Biochemist: The target is the ribonuclease P protein component from Ekhidna.

Target sequence: MGLSKDSFSKQEKLTSKKKIEGLFKKGSSFYLGDFQVRHLRSAIPGPNQILISVPKRNFKRAVDRNLLKRKVREAYRLNKHLIDNVDDKSQHYIAFIYLSKQILTFDNIQTQLIKCLERLGSISAENAD

Starting binder: MEKLLSVEEDIEFIKDNEEDIELFSSDSGEPVPVDEKSLLSGSISDFQFEFLRSFLTFLAEELEKEQ

Predicted structure:
């Protein structure tokens, strides 16, 4: 039996993971409106990476959680310019944790996400030397 | 400070804390759900994986503060 693709890829991933761990800069975490936000920056240039978390304890139906993730994803996509140009080469890693127990409208989510992104842009500008 | 050291520990933590997580890259916008299948198959990039690991560690720290 030859080496499986999955086995070889798993070993490569673990090795790369160790080498990558030291590349992230210290992050920030804050609460704003109905979101908890964590921001990290990679030392390597690239597109921003976004994580969305919707707690199952607040929304038992998968259709509701998927709707919320889609709304947050769209709000980010429409407003990502608020942080893209703070440092043209910085790769931002942003986690949004949805805290509301209600399925908020897209307009409400977008308004809050704009504020989150503006705050993240301000934090990134302060940390850039 | 607790740290997550393996894919199996990442999966267990997500299940134990009932988080529904997805990742996407800003340039493509195609979401990747975070579940056992996606983590084991290598569907997410090495940087997305390290971001996920960093986020789970942060979340674990936040939960400890509530105790």
């Amino acid at each position: 039996m030859g080496l499986s693709k999955d086995s070889f890829s798993k070993q490569e991933k673990l090795t790369s993971k160790k080498k990558i761990e030291g590349l992230f800069k210290k992050g920030s975490s804050f609460y704003l409106g109905d979101f908890q936000v964590r921001h990290l920056r990679s030392a390597i240039p690239g597109p921003n990476q976004i994580l969305i978390s919707v707690p199952k304890r607040n929304f038992k139906r998968a259709v509701d959680r998927n709707l919320l993730k889609r709304k947050v994803r769209e709000a980010y996509r429409l407003n990502k310019h608020l942080i893209d140009n703070v440092d043209d080469k910085s790769q931002h890693y942003i986690a949004f944790i949805y805290l509301s127990k209600q399925i908020l409208t897209f307009d409400n989510i977008q308004t809050q996400l704009i504020k989150c992104l503006e705050r993240l842009g301000s934090i990134s500008a302060e940390n850039a030397d | 400070m607790e740290k997550l050291l393996s894919v199996e520990e990442d999966i267990e933590f997500i299940k134990d804390n009932e988080e529904d997580i997805e990742l996407f890259s800003s340039d493509s916008g195609e979401p990747v759900p975070v579940d056992e299948k996606s983590l084991l198959s290598g569907s997410i990039s090495d940087f997305q994986f390290e971001f996920l690991r960093s986020f789970l560690t942060f979340l674990a720290e936040e939960l400890e503060k509530e105790q």

Structural biologist: Every structure and change in binding we discuss is predicted, not measured.

Biochemist: What happens when the binder's phenylalanine 47 goes to glutamate and its glutamate 62 to glutamine?

Structural biologist: The mutant is predicted to bind more tightly and becomes the parent for further edits. Both positions lie in the binder's third helix. Phe47 rests against the target's Ile20, Ile44 and Tyr93, whereas Glu47 meets target Gln49 and hydrogen-bonds to Gln91 and Tyr93. Binder Gln62 gains a hydrogen bond to target Gln36. Better polar pairing may explain the gain, though neither edit is tested alone.

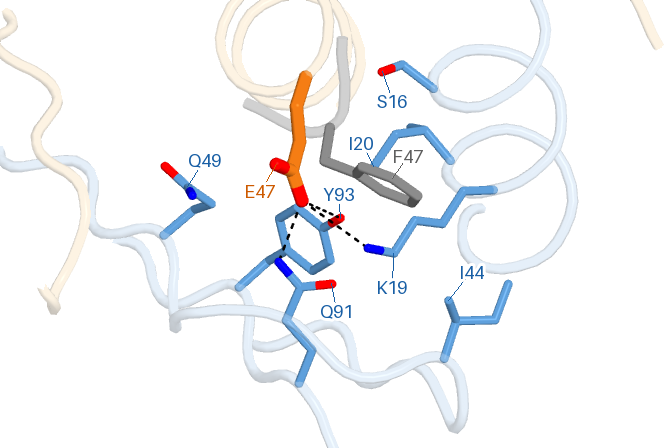
Phenylalanine 47 to glutamate, old side chain gray and new orange, with target residues including Gln49, Gln91 and Tyr93 in blue. In every panel, a dashed line is a polar contact in that particular model; some don't hold up in repeat predictions, and the text doesn't count them.

Biochemist: What about serine 54 to asparagine with phenylalanine 58 to tryptophan?

Structural biologist: Predicted binding is essentially unchanged, so the parent stays. Both larger side chains reach further from the third helix, Asn54 adding target Leu40 and Trp58 adding target Ile97. However, binder Phe55 leaves target Ser53 and binder Gln62 loses its hydrogen bond, so gains and losses may cancel.

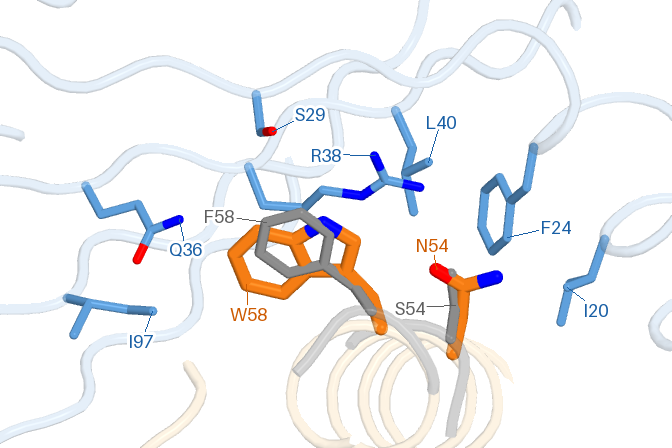
Serine 54 to asparagine and phenylalanine 58 to tryptophan, with target Phe24, Arg38, Leu40 and Ile97.

Biochemist: And glutamate 2 to phenylalanine with serine 25 to aspartate?

Structural biologist: Predicted affinity is about the same, and neither edit is kept. Position 2, in the first helix, has no lasting target contact either way. On the binder's strand, Asp25 trades serine's hydrogen bond to target Gln49 for contact with Pro47, suggesting that bond is dispensable.

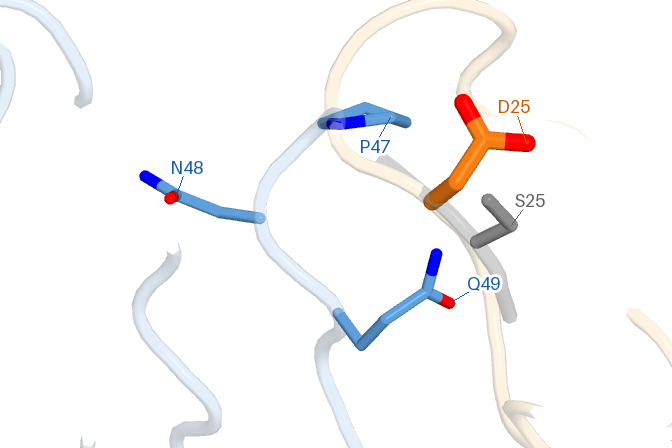
Serine 25 to aspartate, with target Pro47, Asn48 and Gln49.

Biochemist: How does phenylalanine 24 to tyrosine fare alongside phenylalanine 58 to tryptophan?

Structural biologist: It is a comparable predicted binder, so the parent stands. Binder Tyr24 keeps the strand's backbone bond to target Ile50 and gains a hydrogen bond to Arg77, but loses contact with Ile52. Binder Trp58 again reaches target Ile97, with the same losses at binder Phe55 and Gln62. There seems to be room for the hydroxyl, without evident benefit.

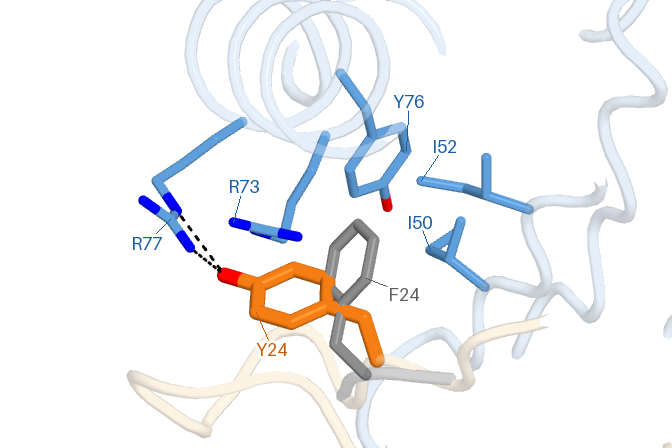
Phenylalanine 24 to tyrosine, with target Ile50, Ile52, Arg73, Tyr76 and Arg77.

Biochemist: What comes of aspartate 46 to threonine and phenylalanine 51 to isoleucine?

Structural biologist: Predicted binding is far weaker, and the pair is dropped. From the third helix, Phe51 nestles among the target's Leu40, Gln49, Ile50, Leu51, Tyr93, Ile94 and Ala95. Isoleucine reaches only Tyr93, and binder Glu47 and Gln48 lose hydrogen bonds too. Since binder Asp46 only grazes target Ser16 to begin with, the likelier cause is a largely hydrophobic pocket left underfilled.

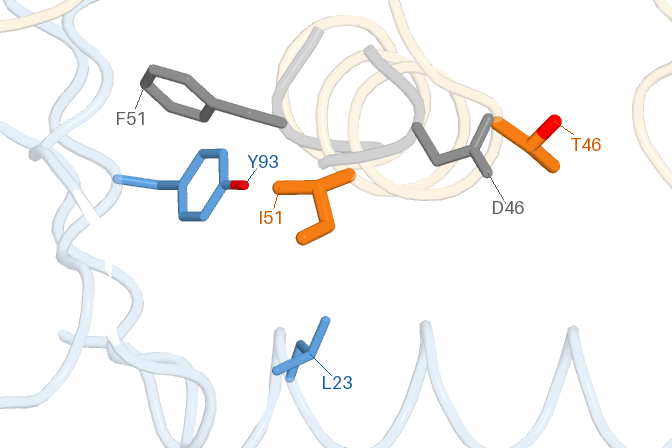
Phenylalanine 51 to isoleucine and aspartate 46 to threonine near target Leu23 and Tyr93, with the parent overlaid on the mutant's pose.

Biochemist: Suppose aspartate 27 goes to isoleucine and glutamate 47 to aspartate.

Structural biologist: That gives a much poorer predicted binder, which is set aside. In the parent, loop residue Asp27 touches target Pro47, and Glu47 bonds to target Gln91 and Tyr93. A shorter aspartate might not reach those partners, but the mutant cannot be placed reliably on the target, so its contacts and the responsible edit are unknown.

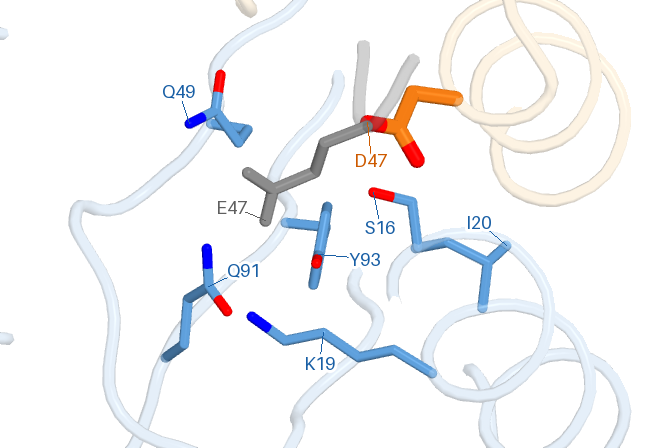
Glutamate 47 to aspartate, overlaid on the parent's pose, with target Gln49, Gln91 and Tyr93.

Biochemist: And aspartate 46 to leucine with glutamate 61 to aspartate?

Structural biologist: Predicted binding is about level, leaving the parent in place. Leu46 settles against the target's Phe8, Lys13 and Ser16, where aspartate only brushes Ser16. Binder position 61 stays clear of the target. Extra contact at this margin apparently adds little.

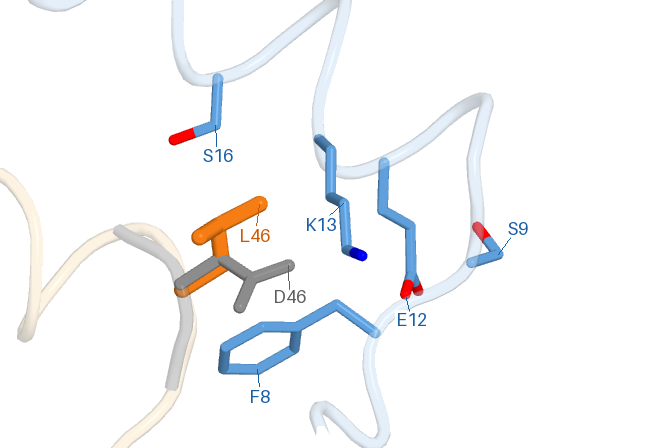
Aspartate 46 to leucine, with target Phe8, Lys13 and Ser16.

Biochemist: What do phenylalanine 51 to threonine and threonine 57 to isoleucine do?

Structural biologist: Predicted affinity is much lower, so neither is retained. Of the ring's pocket contacts, small, polar Thr51 keeps only target Gln49. The binder shifts, and its Glu47 and Gln48 lose bonds to target Tyr93 and Gln49. Binder Ile57 picks up target Phe24, apparently too little to offset the missing ring.

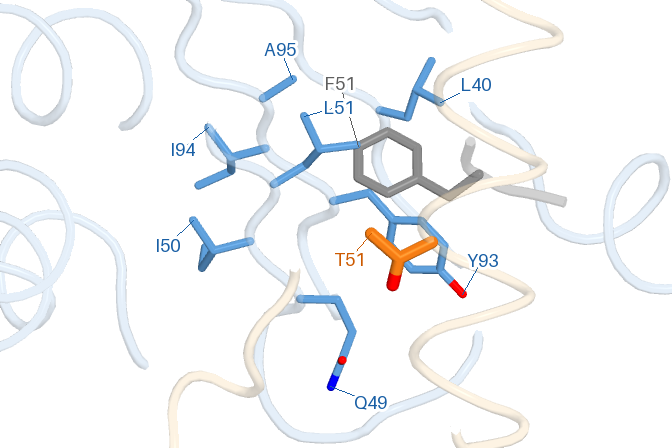
Phenylalanine 51 to threonine, with target Leu40, Gln49, Leu51 and Tyr93.

Biochemist: How about leucine 4 to isoleucine with leucine 23 to phenylalanine?

Structural biologist: This mutant is predicted to bind far more weakly and is discarded. Position 4 loses only a glancing contact with target Lys17. On the strand, Phe23 meets target Leu51 as leucine does, but binder Phe51 loses target Gln49 and Ile50, and binder Glu47 also leaves Gln49. The bulkier strand residue may crowd the third helix out of its seat.

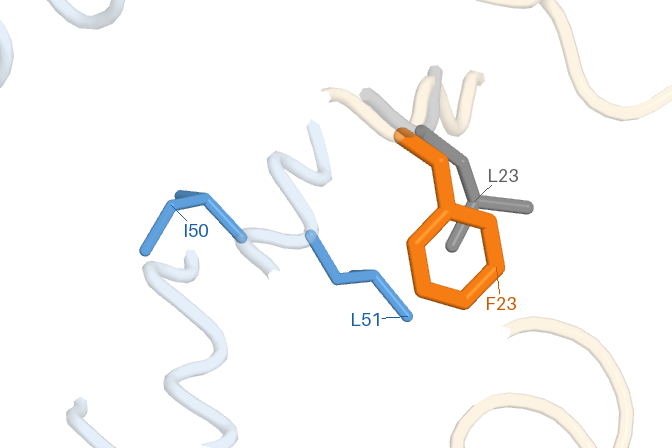
Leucine 23 to phenylalanine, with target Ile50 and Leu51.

Biochemist: What follows from glutamate 18 to asparagine and glutamate 19 to proline?

Structural biologist: Predicted binding is sharply reduced, and the parent remains. Its Glu18 makes a backbone bond to target Lys56, while Glu19 hydrogen-bonds to target Ser53 and forms a salt bridge with Arg57. All of these vanish and the binder moves. Proline lacks an amide hydrogen and constrains the backbone, so it plausibly distorts the start of the strand, though Asn18 may contribute.

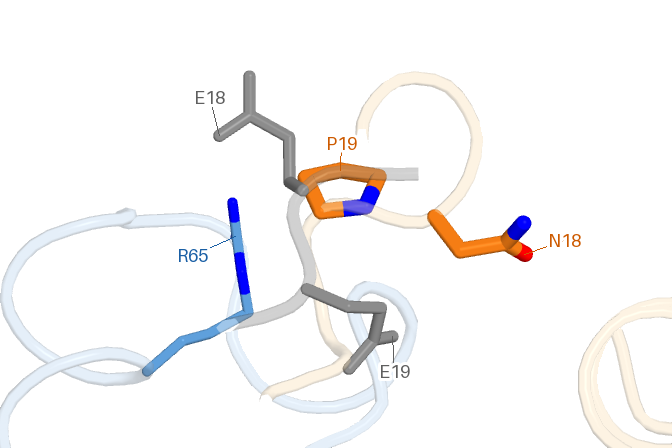
Glutamate 18 to asparagine and glutamate 19 to proline near target Arg65, with the parent overlaid on the mutant's pose.

Biochemist: And phenylalanine 51 to isoleucine with serine 54 to tyrosine?

Structural biologist: It is a far poorer predicted binder and goes no further. Tyr54 keeps serine's contact with target Phe24, adds Leu40 and hydrogen-bonds to Arg38. Yet Ile51 retains only target Gln49 and Tyr93, and binder Phe55 loses target Ser53 and Ile97. New contacts nearby seem unable to substitute for a filled pocket.

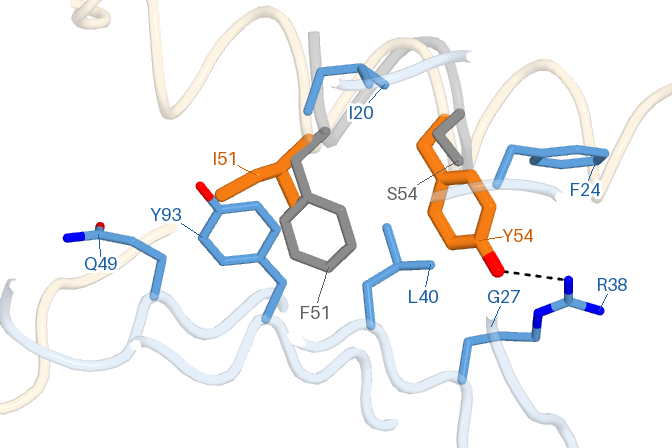
Phenylalanine 51 to isoleucine and serine 54 to tyrosine, with target Phe24, Arg38, Leu40, Gln49 and Tyr93.

Biochemist: What about serine 54 to aspartate with glutamine 62 to glutamate?

Structural biologist: Predicted affinity hardly moves, so the parent is kept. Asp54 exchanges target Phe24 for Leu40 and a salt bridge to Arg38. Restored Glu62 bonds to target Tyr31 as well as Gln36, while binder Glu47 loses target Gln49. The new polar contacts may only repay the cost of taking charged groups out of water.

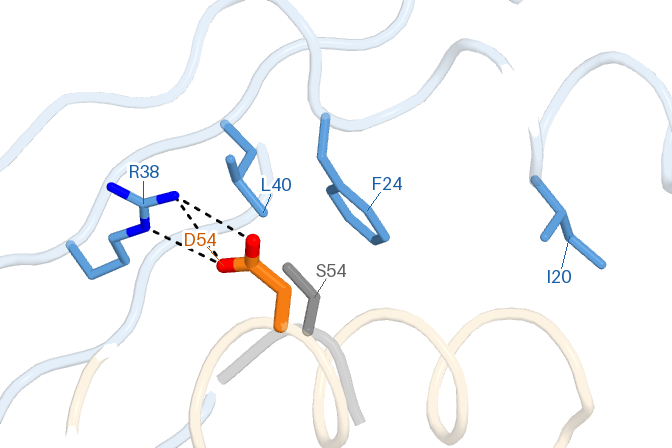
Serine 54 to aspartate, with target Ile20, Phe24, Arg38 and Leu40.

Biochemist: How do glutamate 19 to leucine and phenylalanine 58 to tryptophan fare?

Structural biologist: Predicted binding is stronger, and this mutant becomes the parent. Leu19 gives up glutamate's bonds to target Ser53 and Arg57 and only skims Ser53, Val54 and Lys56. Trp58 keeps target Ser29, Gln36 and Arg38 and adds Ile97. Tryptophan brings no gain in its other pairings, which hints at leucine or the combination. Leucine might suit a strand better, but the contacts do not explain the improvement.

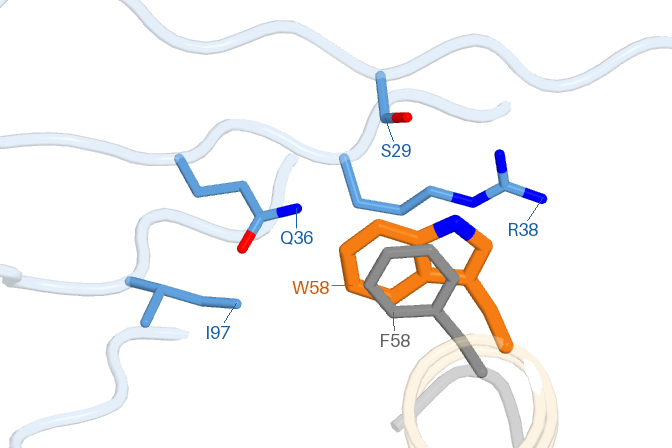
Phenylalanine 58 to tryptophan, with target Ser29, Gln36, Arg38 and Ile97.

Biochemist: On that parent, what do proline 31 to arginine and leucine 59 to arginine do?

Structural biologist: They leave predicted binding about the same and are not adopted. In its loop, Arg31 touches target Arg73 as proline does, but puts positive charge near both Arg73 and Lys69. Binder Gly29 loses a backbone bond to target Arg77. Binder Arg59 newly reaches target Ile97, perhaps compensating.

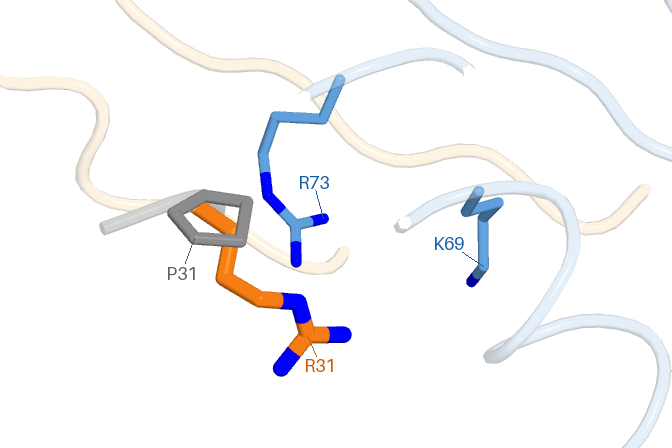
Proline 31 to arginine, with target Lys69 and Arg73.

Biochemist: And isoleucine 21 to phenylalanine with leucine 23 to tyrosine?

Structural biologist: Predicted affinity is far lower, so the parent stays. Both strand positions keep their target partners, Leu51 and Ser53 for position 21 and Leu51 for position 23. Binder Tyr23 also reaches target Gln49, which binder Glu47 and Phe51 both lose. This echoes Phe23, suggesting that a ring here disturbs the neighboring helix, although Phe21 could share the blame.

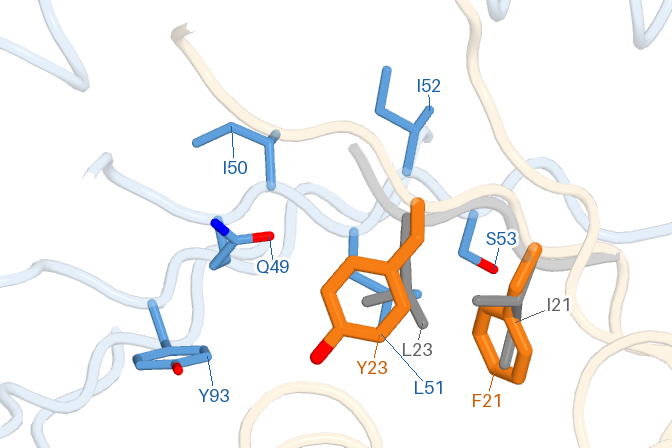
Isoleucine 21 to phenylalanine and leucine 23 to tyrosine, with target Gln49, Leu51 and Ser53.

Biochemist: What if glutamate 2 to phenylalanine accompanies proline 31 to arginine?

Structural biologist: Predicted binding is effectively unchanged, and neither edit carries forward. Phe2 again finds no stable partner. Binder Arg31 lies against the similarly charged target Arg73, and binder Gly29 again loses its bond. With no Arg59 to compensate, those costs look small in themselves.

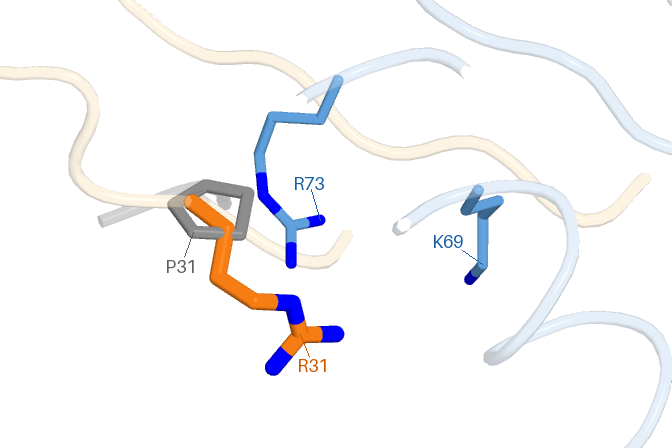
Proline 31 to arginine beside the target's Lys69 and Arg73.

Biochemist: And proline 31 to arginine with serine 54 to asparagine?

Structural biologist: The mutant is predicted to bind about as tightly as the parent, which stays. Arg31 remains near the target's positive charges but no longer rests on Arg73. Asn54 lies against target Ile20, Phe24 and Leu40, where serine only grazes the latter two. Both binder positions appear tolerant.

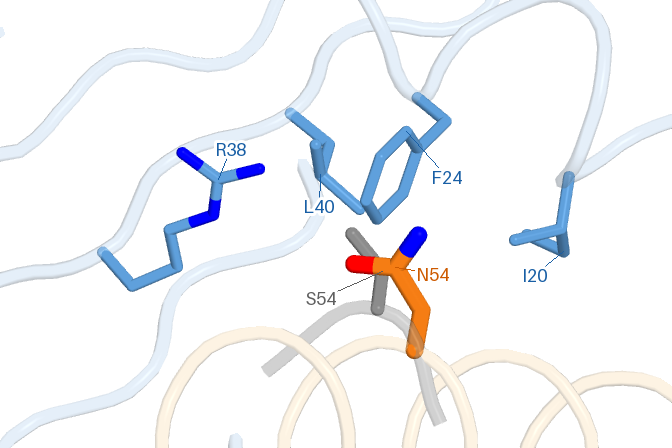
Serine 54 to asparagine, with target Ile20, Phe24, Arg38 and Leu40.

Biochemist: What happens with aspartate 20 to tryptophan and glutamine 48 to tyrosine?

Structural biologist: Predicted binding is greatly reduced, and both are rejected. The parent's Asp20 pairs its backbone with target Val54 and forms salt bridges to Arg65 and Lys69, while its Gln48 bonds to target Gln49. Replacing a well-matched charge with a bulky ring is a plausible cause, but no dependable arrangement emerges for this complex, and either edit could be responsible.

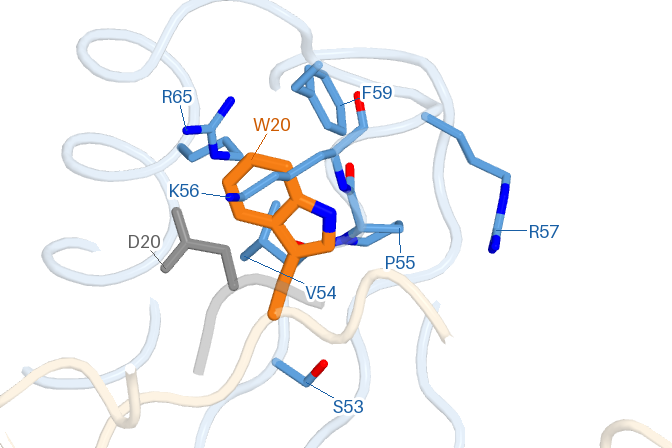
Aspartate 20 to tryptophan, overlaid on the parent's pose, with target Val54, Lys56 and Arg65.

Biochemist: How about phenylalanine 24 to leucine with phenylalanine 51 to glutamate?

Structural biologist: That mutant is predicted to bind much more weakly and is dropped. Binder Leu24 keeps the backbone bond but loses target Ile52, Tyr76 and Arg77. Glu51 reaches only target Gln49 and Tyr93, both of which binder Glu47 loses. A carboxylate probably suits this greasy pocket poorly, though the two lost rings cannot be weighed separately.

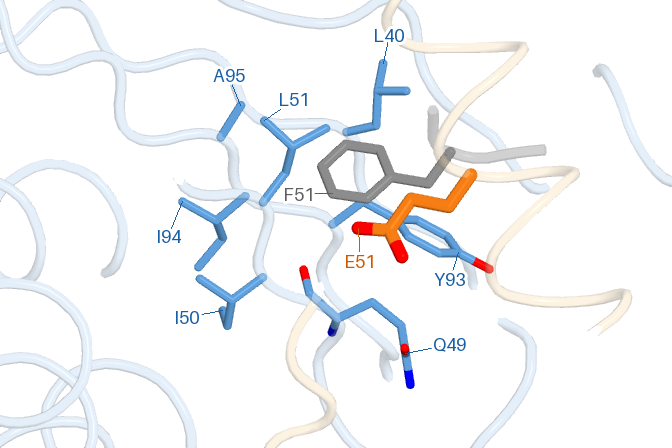
Phenylalanine 51 to glutamate, with target Leu40, Gln49, Leu51 and Tyr93.

Biochemist: Which design comes out best overall?

Structural biologist: The one carrying glutamate 19 to leucine, phenylalanine 47 to glutamate, phenylalanine 58 to tryptophan and glutamate 62 to glutamine. It is predicted to bind far more tightly than the starting binder, with a confidently modelled interface.

Its sequence: MEKLLSVEEDIEFIKDNELDIELFSSDSGEPVPVDEKSLLSGSISDEQFEFLRSFLTWLAEQLEKEQ

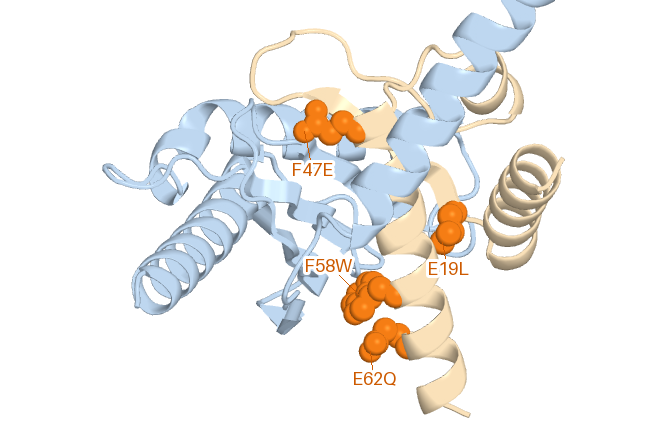
The final complex, target pale blue and binder pale orange, with side chains that differ from the start as orange spheres.

Biochemist: So what does this target want from a binder?

Structural biologist: The predictions favor a strand and a helix working together. Binder Asp20, Glu22 and Phe24 pair their backbones with target Val54, Ile52 and Ile50. The two acids meet target Arg65, Lys69 and Arg73, and the ring lies against target Ile50, Ile52 and Tyr76. Aliphatic side chains are favored at binder positions 21 and 23, and either phenylalanine or tyrosine serves at 24.

On the helix, the clearest preference is for Phe51 in the pocket around target Leu40, Leu51 and Tyr93. Binder Glu47 and Gln48 supply hydrogen bonds beside it, while binder Phe55 and Trp58 cover the target's sheet. The predicted gains come in pairs, Glu47 with Gln62 and Leu19 with Trp58, whereas extra contacts from binder positions 46 and 54 bring no evident reward.

With the caution that every edit comes with a partner, the predictions argue against a smaller or charged residue at 51, rings at 23, proline at the strand's start, a shorter acid at 47, and trading the acid at 20 for bulk.